Designing a minibinder against the peptidase ImmA

The surface that the binder covers on ImmA, a zinc-dependent M78 family peptidase from Sphingomonadaceae, is mostly helical. It combines a polar, positively charged stretch with a neighbouring hydrophobic patch.

Target sequence: MVVNIPPDDPAKQLWLRADKADLAKFWDIFDAIPVKVGAIAERLGLEVLSVTLSTDVSGLIRKREDGIYEIQVNNTDAAVRQRFTVCHEISHYLLHRNLIDAEGITDNILYRSKLTSRQEVEANKLGAAMLMPWLKISEWHYENYRTPPHKENIEQIASAFRASSLAVGFRLGI

Starting binder sequence: DEDELMEKYFELMKKVYEELKKEKGLSDEEVEDKLFNIILDSYEEDLKKNFDLSDEEIMFATMALSDKMEEFIEEEKKK

Predicted complex (target, then binder):
Amino acid sequence: MVVNIPPDDPAKQLWLRADKADLAKFWDIFDAIPVKVGAIAERLGLEVLSVTLSTDVSGLIRKREDGIYEIQVNNTDAAVRQRFTVCHEISHYLLHRNLIDAEGITDNILYRSKLTSRQEVEANKLGAAMLMPWLKISEWHYENYRTPPHKENIEQIASAFRASSLAVGFRLGI
Amino acid sequence: DEDELMEKYFELMKKVYEELKKEKGLSDEEVEDKLFNIILDSYEEDLKKNFDLSDEEIMFATMALSDKMEEFIEEEKKK
Repeated sequence: MVVNIPPDDPAKQLWLRADKADLAKFWDIFDAIPVKVGAIAERLGLEVLSVTLSTDVSGLIRKREDGIYEIQVNNTDAAVRQRFTVCHEISHYLLHRNLIDAEGITDNILYRSKLTSRQEVEANKLGAAMLMPWLKISEWHYENYRTPPHKENIEQIASAFRASSLAVGFRLGI
Repeated sequence: DEDELMEKYFELMKKVYEELKKEKGLSDEEVEDKLFNIILDSYEEDLKKNFDLSDEEIMFATMALSDKMEEFIEEEKKK
């Protein structure tokens, strides 16, 4: 399938860093909203487990001994937060995969010793982009309001994409 | 307020960037990695100390500063 990164997407440079062969496995999932984030993981061959984790841990990604990358999502988080967490961990797989492999440690997010603040920001930024595909926000907003997206509709956008209002505000720069 | 803190850290970022560029033996990539880690870690700590913000609010504020820093570095590379 065709990977078509919008030239004005604020996350464009992060998308360009990812392997295009990986993006091609799931890009058509962006044709519908809310984005089926579990389907993205499945297309990439990742396993997603909903588990109880420490209250200060939203999730993690690790490489199992059989070579499968596994995402664990804290089932005590709100559903909107869990969706973001899945996207965050997928983003580490896309952008920082060698750090998951090279360190030999399966809980890299829990300890944070292997990932820098810059890398966490990158995963958060691409994760928001995954929840809220750039062209789909514009398309949805135009279909409903006949204008480009703006701040008065943040809550409605958040509801449609099943993302937090803060994530919408960041994604759109409003 | 929060806007003043972000501006303070953006200005600090410019100063730290110039200092790191003067250090011998650092590649451009090493300068950038050190810069982002120094500034983002400190900014995040100050947000937690000085404002009653949720973890999510701190996260997106940090991401906003990171975006401004990326834009600045990109423009500096064009000079």

Helix 2 of the 79-residue binder lies along the target's Thr116, Ser117 and Arg118. Helix 3 covers the target's Phe84, Val121, Asn124, Lys125, Leu166, Ala167 and Phe170. Below, residues numbered above 79 belong to the target, and the rest to the binder unless stated otherwise.

All structures and outcomes here are computer predictions, with no measurement of binding behind them. Each mutant is compared with the parent sequence, meaning the best design so far.

1. Glu70 to Arg changes a helix 3 residue that forms a salt bridge with the target's Arg118. The mutation is expected to reduce affinity, and the starting design remains the parent sequence. Arg70 brings a positive charge close to Arg118, and the Glu32 salt bridge to that residue also disappears. Repulsion in place of attraction is the likely cause.

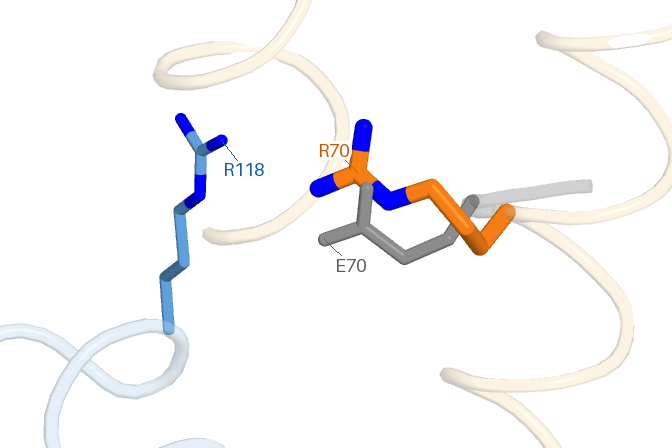
Glu70 to Arg beside Arg118, with the old side chain in gray, the new one in orange and the target in blue. Here and below, any dashes link polar atoms that lie close in one sampled model; the text counts only contacts that most of the models share.

2. Phe60 to Leu and Thr62 to Tyr both lie in helix 3, where Phe60 rests against Leu166, Ala167 and Phe170, and Thr62 grazes Val121. Expected affinity falls sharply, so neither is kept. Tyr62 leans on Val121, but Leu60 misses Ala167, the binder shifts, and Glu56 loses its hydrogen bond to Ser164. Leucine may underfill the hydrophobic patch, or tyrosine may displace the helix.

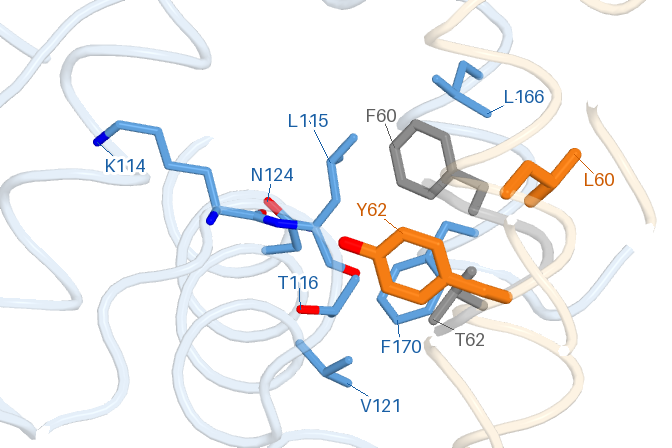
Phe60 to Leu and Thr62 to Tyr, with target residues including Val121, Leu166 and Phe170.

3. Glu56 to Pro accompanies Phe60 to Met. Glu56 hydrogen bonds to Ser164 and touches Leu166, beside the patch that Phe60 covers. The pair is expected to reduce affinity greatly and is dropped. The binder cannot be placed reliably, so its new contacts are unknown. Proline may disturb helix 3 and cannot make the hydrogen bond, while methionine lacks the broad ring.

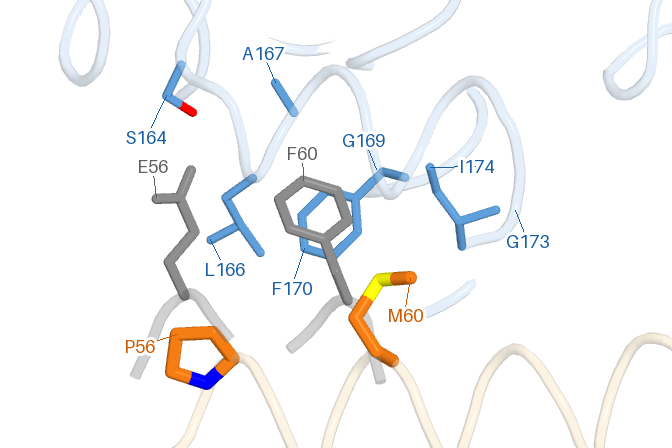
Glu56 to Pro and Phe60 to Met near the target's Ser164, Leu166, Ala167 and Phe170.

4. Asp28 to Gln alters a helix 2 residue with no lasting target contact, while Asp67 to Asn alters a helix 3 residue that pairs with Lys125 and touches Phe170. This mutant is expected to enhance affinity and becomes the parent sequence. Asn67 hydrogen bonds to Lys125 and still meets Phe170. Ser66 also gains a hydrogen bond to Lys125, and Glu70 switches its salt bridge there from Arg118. This network may explain the gain, although neither mutation is tested alone.

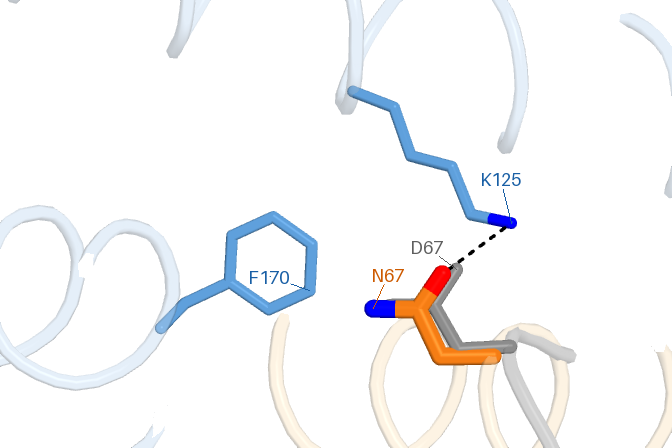
Asp67 to Asn beside the target's Lys125 and Phe170.

5. Glu57 to Asn and Glu70 to Phe replace helix 3 acids that contact Leu166 and Lys125, respectively. A large loss of affinity is expected, and both are discarded. Asn57 hardly reaches Leu166, while Phe70 settles against the target's Leu14, Val121 and Lys125. The binder shifts, gaining salt bridges to Arg112 but breaking the Asp33 link to Arg118 and the Asp41 link to Ser117. The new contacts apparently cannot replace the original polar ones.

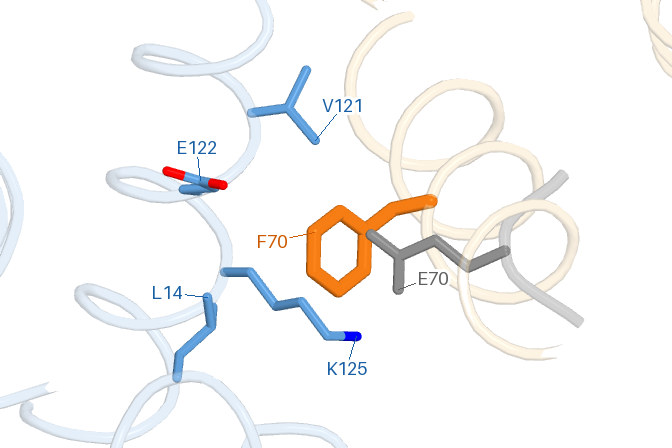
Glu70 to Phe among the target's Leu14, Val121, Glu122 and Lys125.

6. Glu56 to Gln changes the partner of Ser164 and Leu166, and Met59 to Ile changes a helix 3 residue lying against Phe84 and Asn124. Together they are expected to reduce affinity substantially, so the parent sequence stays. Gln56 now touches Arg81 and Ile59 touches Leu115, both having left their former partners. Glutamine may hold Ser164 less well, and branched isoleucine may lack methionine's reach.

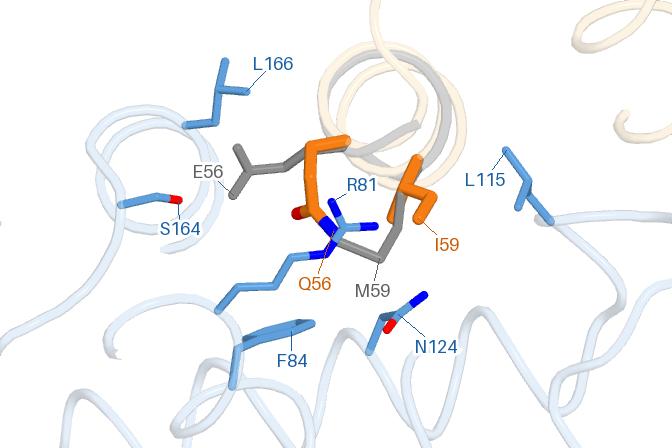
Glu56 to Gln and Met59 to Ile, with the target's Arg81, Phe84, Leu115, Asn124, Ser164 and Leu166.

7. Ala64 to Arg and Ile73 to Val fall in helix 3, where Ala64 only brushes Phe170 and Ile73 has no persistent target contact. The combination is expected to enhance affinity, and both are carried forward. Arg64 lies against Phe170, while Val73 still has no steady partner. Arginine's long chain and flat, charged tip suit an aromatic ring, making it the likelier contributor, though its effect is not isolated.

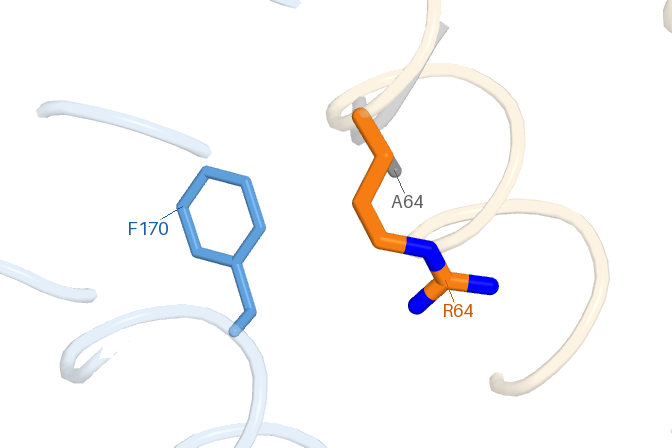
Ala64 to Arg beside the target's Phe170.

8. Phe36 to Tyr modifies the helix 2 ring against Arg118, and Met63 to Ala shortens a helix 3 side chain touching Asn124, Lys125 and Phe170. Expected affinity is essentially unchanged, and the parent sequence is retained. Tyr36 stays against Arg118, whereas Ala63 keeps only Phe170. New contacts from Phe60 to Phe84 and from Leu40 to Ser117 may offset the losses, which include the Glu32 salt bridge.

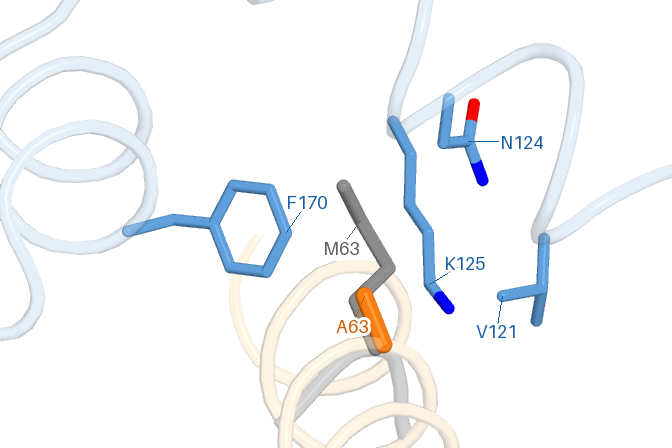
Met63 to Ala, with the target's Val121, Asn124, Lys125 and Phe170.

9. Thr62 to Lys lengthens a side chain that only skims Val121. This single mutation is expected to enhance affinity and joins the parent sequence. Lys62 makes fuller contact with Val121, and Leu40 meets Ser117. Lysine's hydrocarbon stem probably covers the valine while its charge stays in water.

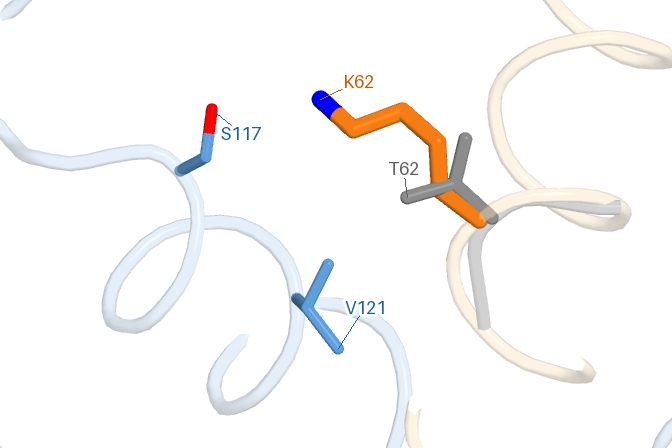
Thr62 to Lys near the target's Ser117 and Val121.

10. Arg64 to Tyr exchanges a side chain resting on Phe170. Affinity is expected to stay about level, so Arg64 remains. Tyr64 keeps the ring contact and hydrogen bonds to the backbone of Gly169 and Phe170. A large, flat group seems to serve here with or without a charge.

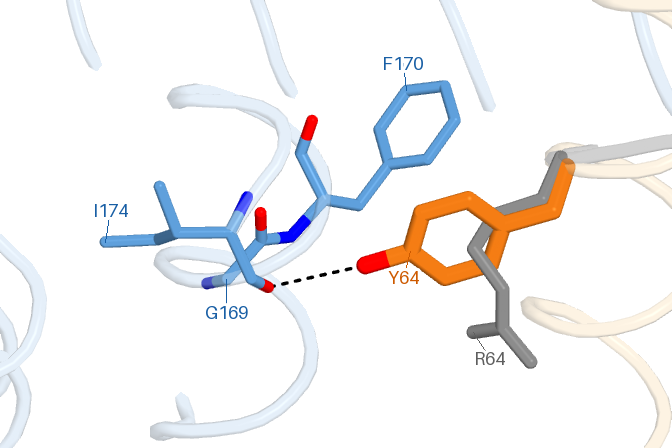
Arg64 to Tyr beside the target's Gly169, Phe170 and Ile174.

11. Asp41 to Arg replaces the helix 2 residue that hydrogen bonds to Ser117, and Glu70 to Arg replaces the salt bridge partner of Lys125. The mutant is expected to reduce affinity severely and is set aside. Arg41 scarcely reaches Leu115 and Ser117, Arg70 again approaches Arg118, and the Glu32 salt bridge is lost. Repulsion probably compounds the loss of both acidic contacts.

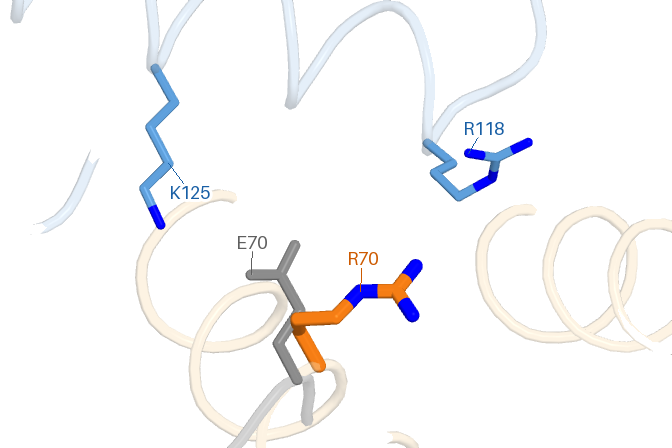
Glu70 to Arg, with the target's Arg118 and Lys125.

12. Glu32 to Phe changes a helix 2 residue salt-bridged to Arg118, and Phe60 to Leu revisits the ring over Leu166, Ala167 and Phe170. Lower affinity is expected, and neither is adopted. Phe32 makes only glancing contact with Arg118. As in mutant 2, Leu60 misses Ala167 and Met59 leaves Phe84, suggesting that the Phe60 ring helps seat helix 3, although the lost charge may also matter.

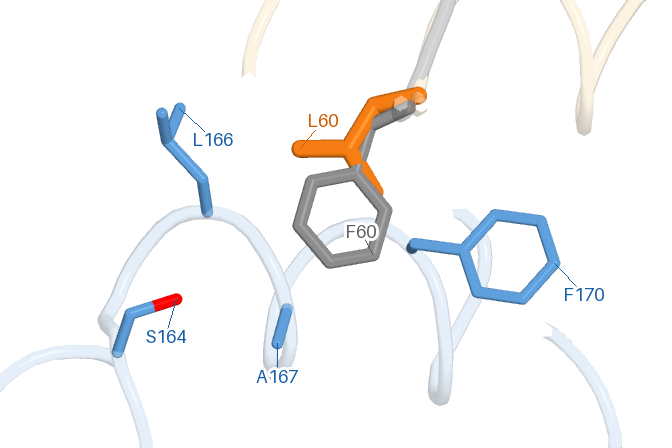
Phe60 to Leu near the target's Ser164, Leu166, Ala167 and Phe170.

13. Met63 to Phe puts a ring where methionine contacts Asn124, Lys125 and Phe170. On its own, it is expected to reduce affinity greatly, so Met63 stays. Phe63 touches Val121, Asn124 and Phe170, but Arg64 and Asn67 lose Phe170, and Ser66 loses Lys125. Since alanine is tolerated in mutant 8, rigid bulk probably holds these neighbours away from the target.

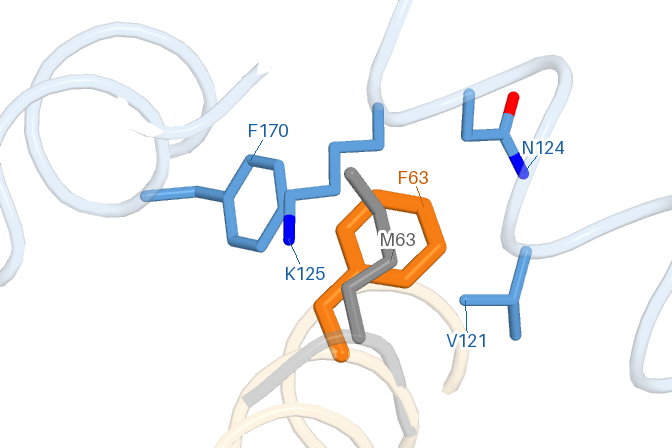
Met63 to Phe among the target's Val121, Asn124, Lys125 and Phe170.

14. Glu44 to Leu alters a helix 2 residue that just reaches Ser117, and Arg64 to Lys alters the side chain lying on Phe170. Expected affinity drops steeply, leaving the parent sequence in place. Leu44 finds no stable partner, and Lys64 only grazes Phe170. Lysine lacks the flat group shared by arginine and tyrosine, but these small contact changes do not fully explain so large a loss.

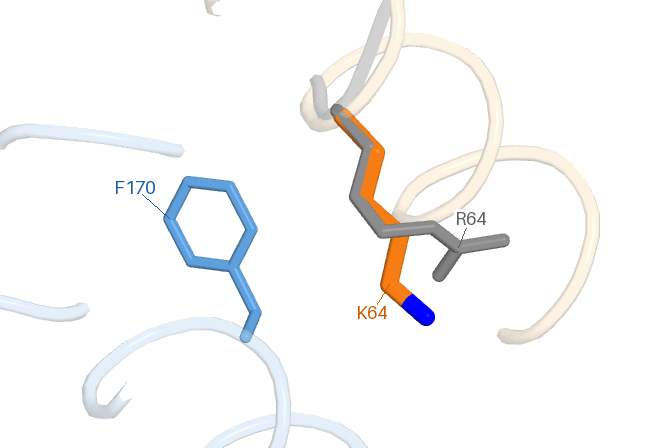
Arg64 to Lys beside the target's Phe170.

15. Asp41 to Ser and Glu44 to Arg replace the acids by Ser117, the first hydrogen bonded to it and the second in marginal contact. They are expected to reduce affinity considerably and are not kept. Neither new residue holds a target contact. Asn37 trades the Arg118 backbone for Ser117, and Asp33 loses its salt bridge to Arg118. Helix 2 probably needs negative charge opposite this basic surface.

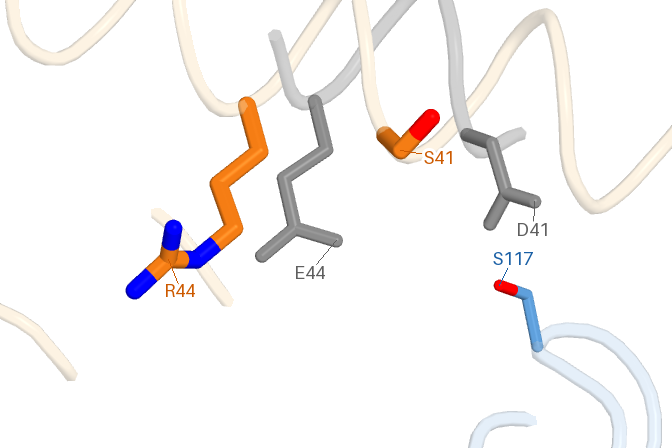
Asp41 to Ser and Glu44 to Arg near the target's Ser117.

16. Arg64 to Val shortens a partner of Phe170, while Ser66 to Glu changes a helix 3 residue hydrogen bonded to Lys125. This mutant is expected to reduce affinity, so the parent sequence stands. Val64 still touches Phe170, and Glu66 meets Val121 and forms a salt bridge with Lys125. These seemingly favorable contacts do not explain the loss, though valine may cover the ring less well and is a poor helix former.

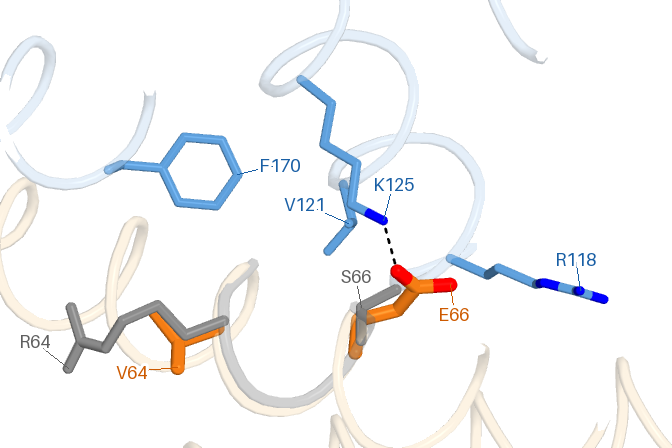
Arg64 to Val and Ser66 to Glu, with the target's Arg118, Val121, Lys125 and Phe170.

The best design overall is mutant 9, which carries Asp28 to Gln, Thr62 to Lys, Ala64 to Arg, Asp67 to Asn and Ile73 to Val. Its interface is modelled with confidence, and its expected affinity is far higher than that of the starting design.

Final binder sequence: DEDELMEKYFELMKKVYEELKKEKGLSQEEVEDKLFNIILDSYEEDLKKNFDLSDEEIMFAKMRLSNKMEEFVEEEKKK

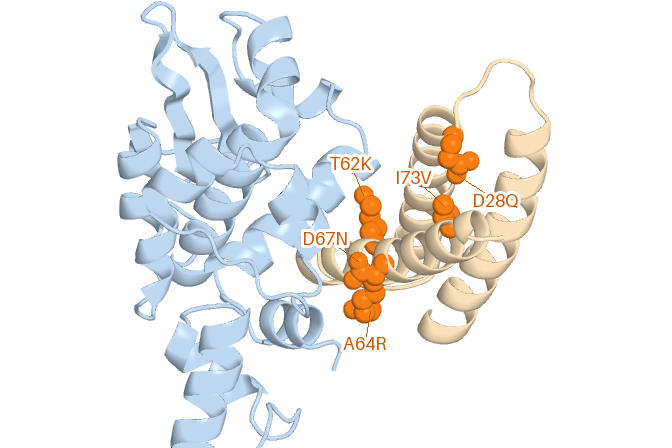
The final complex, with the target in pale blue, the binder in pale orange and the side chains that differ from the start as orange spheres.

For this target, the predictions favor an acidic helix 2, with Glu32 and Asp33 pairing with Arg118, Asp41 bonding to Ser117, and Glu44 nearby. An aromatic residue at 36 and the polar Asn37 complete the hold on Arg118.

On helix 3, they favor Glu56 at Ser164, flexible Met59 against Phe84 and Asn124, and the Phe60 ring over Leu166, Ala167 and Phe170. Position 62 suits lysine's long stem against Val121, and position 64 suits arginine or tyrosine against Phe170. Position 63 appears to need a flexible or small side chain, while Ser66, Asn67 and Glu70 give Lys125 polar and acidic partners.

The clearest things to avoid, each predicted from a single mutation, are arginine at 70 and phenylalanine at 63. Paired mutations also argue, less directly, against removing the helix 2 acids, replacing Glu56, Met59 or Phe60, or putting lysine or valine at 64.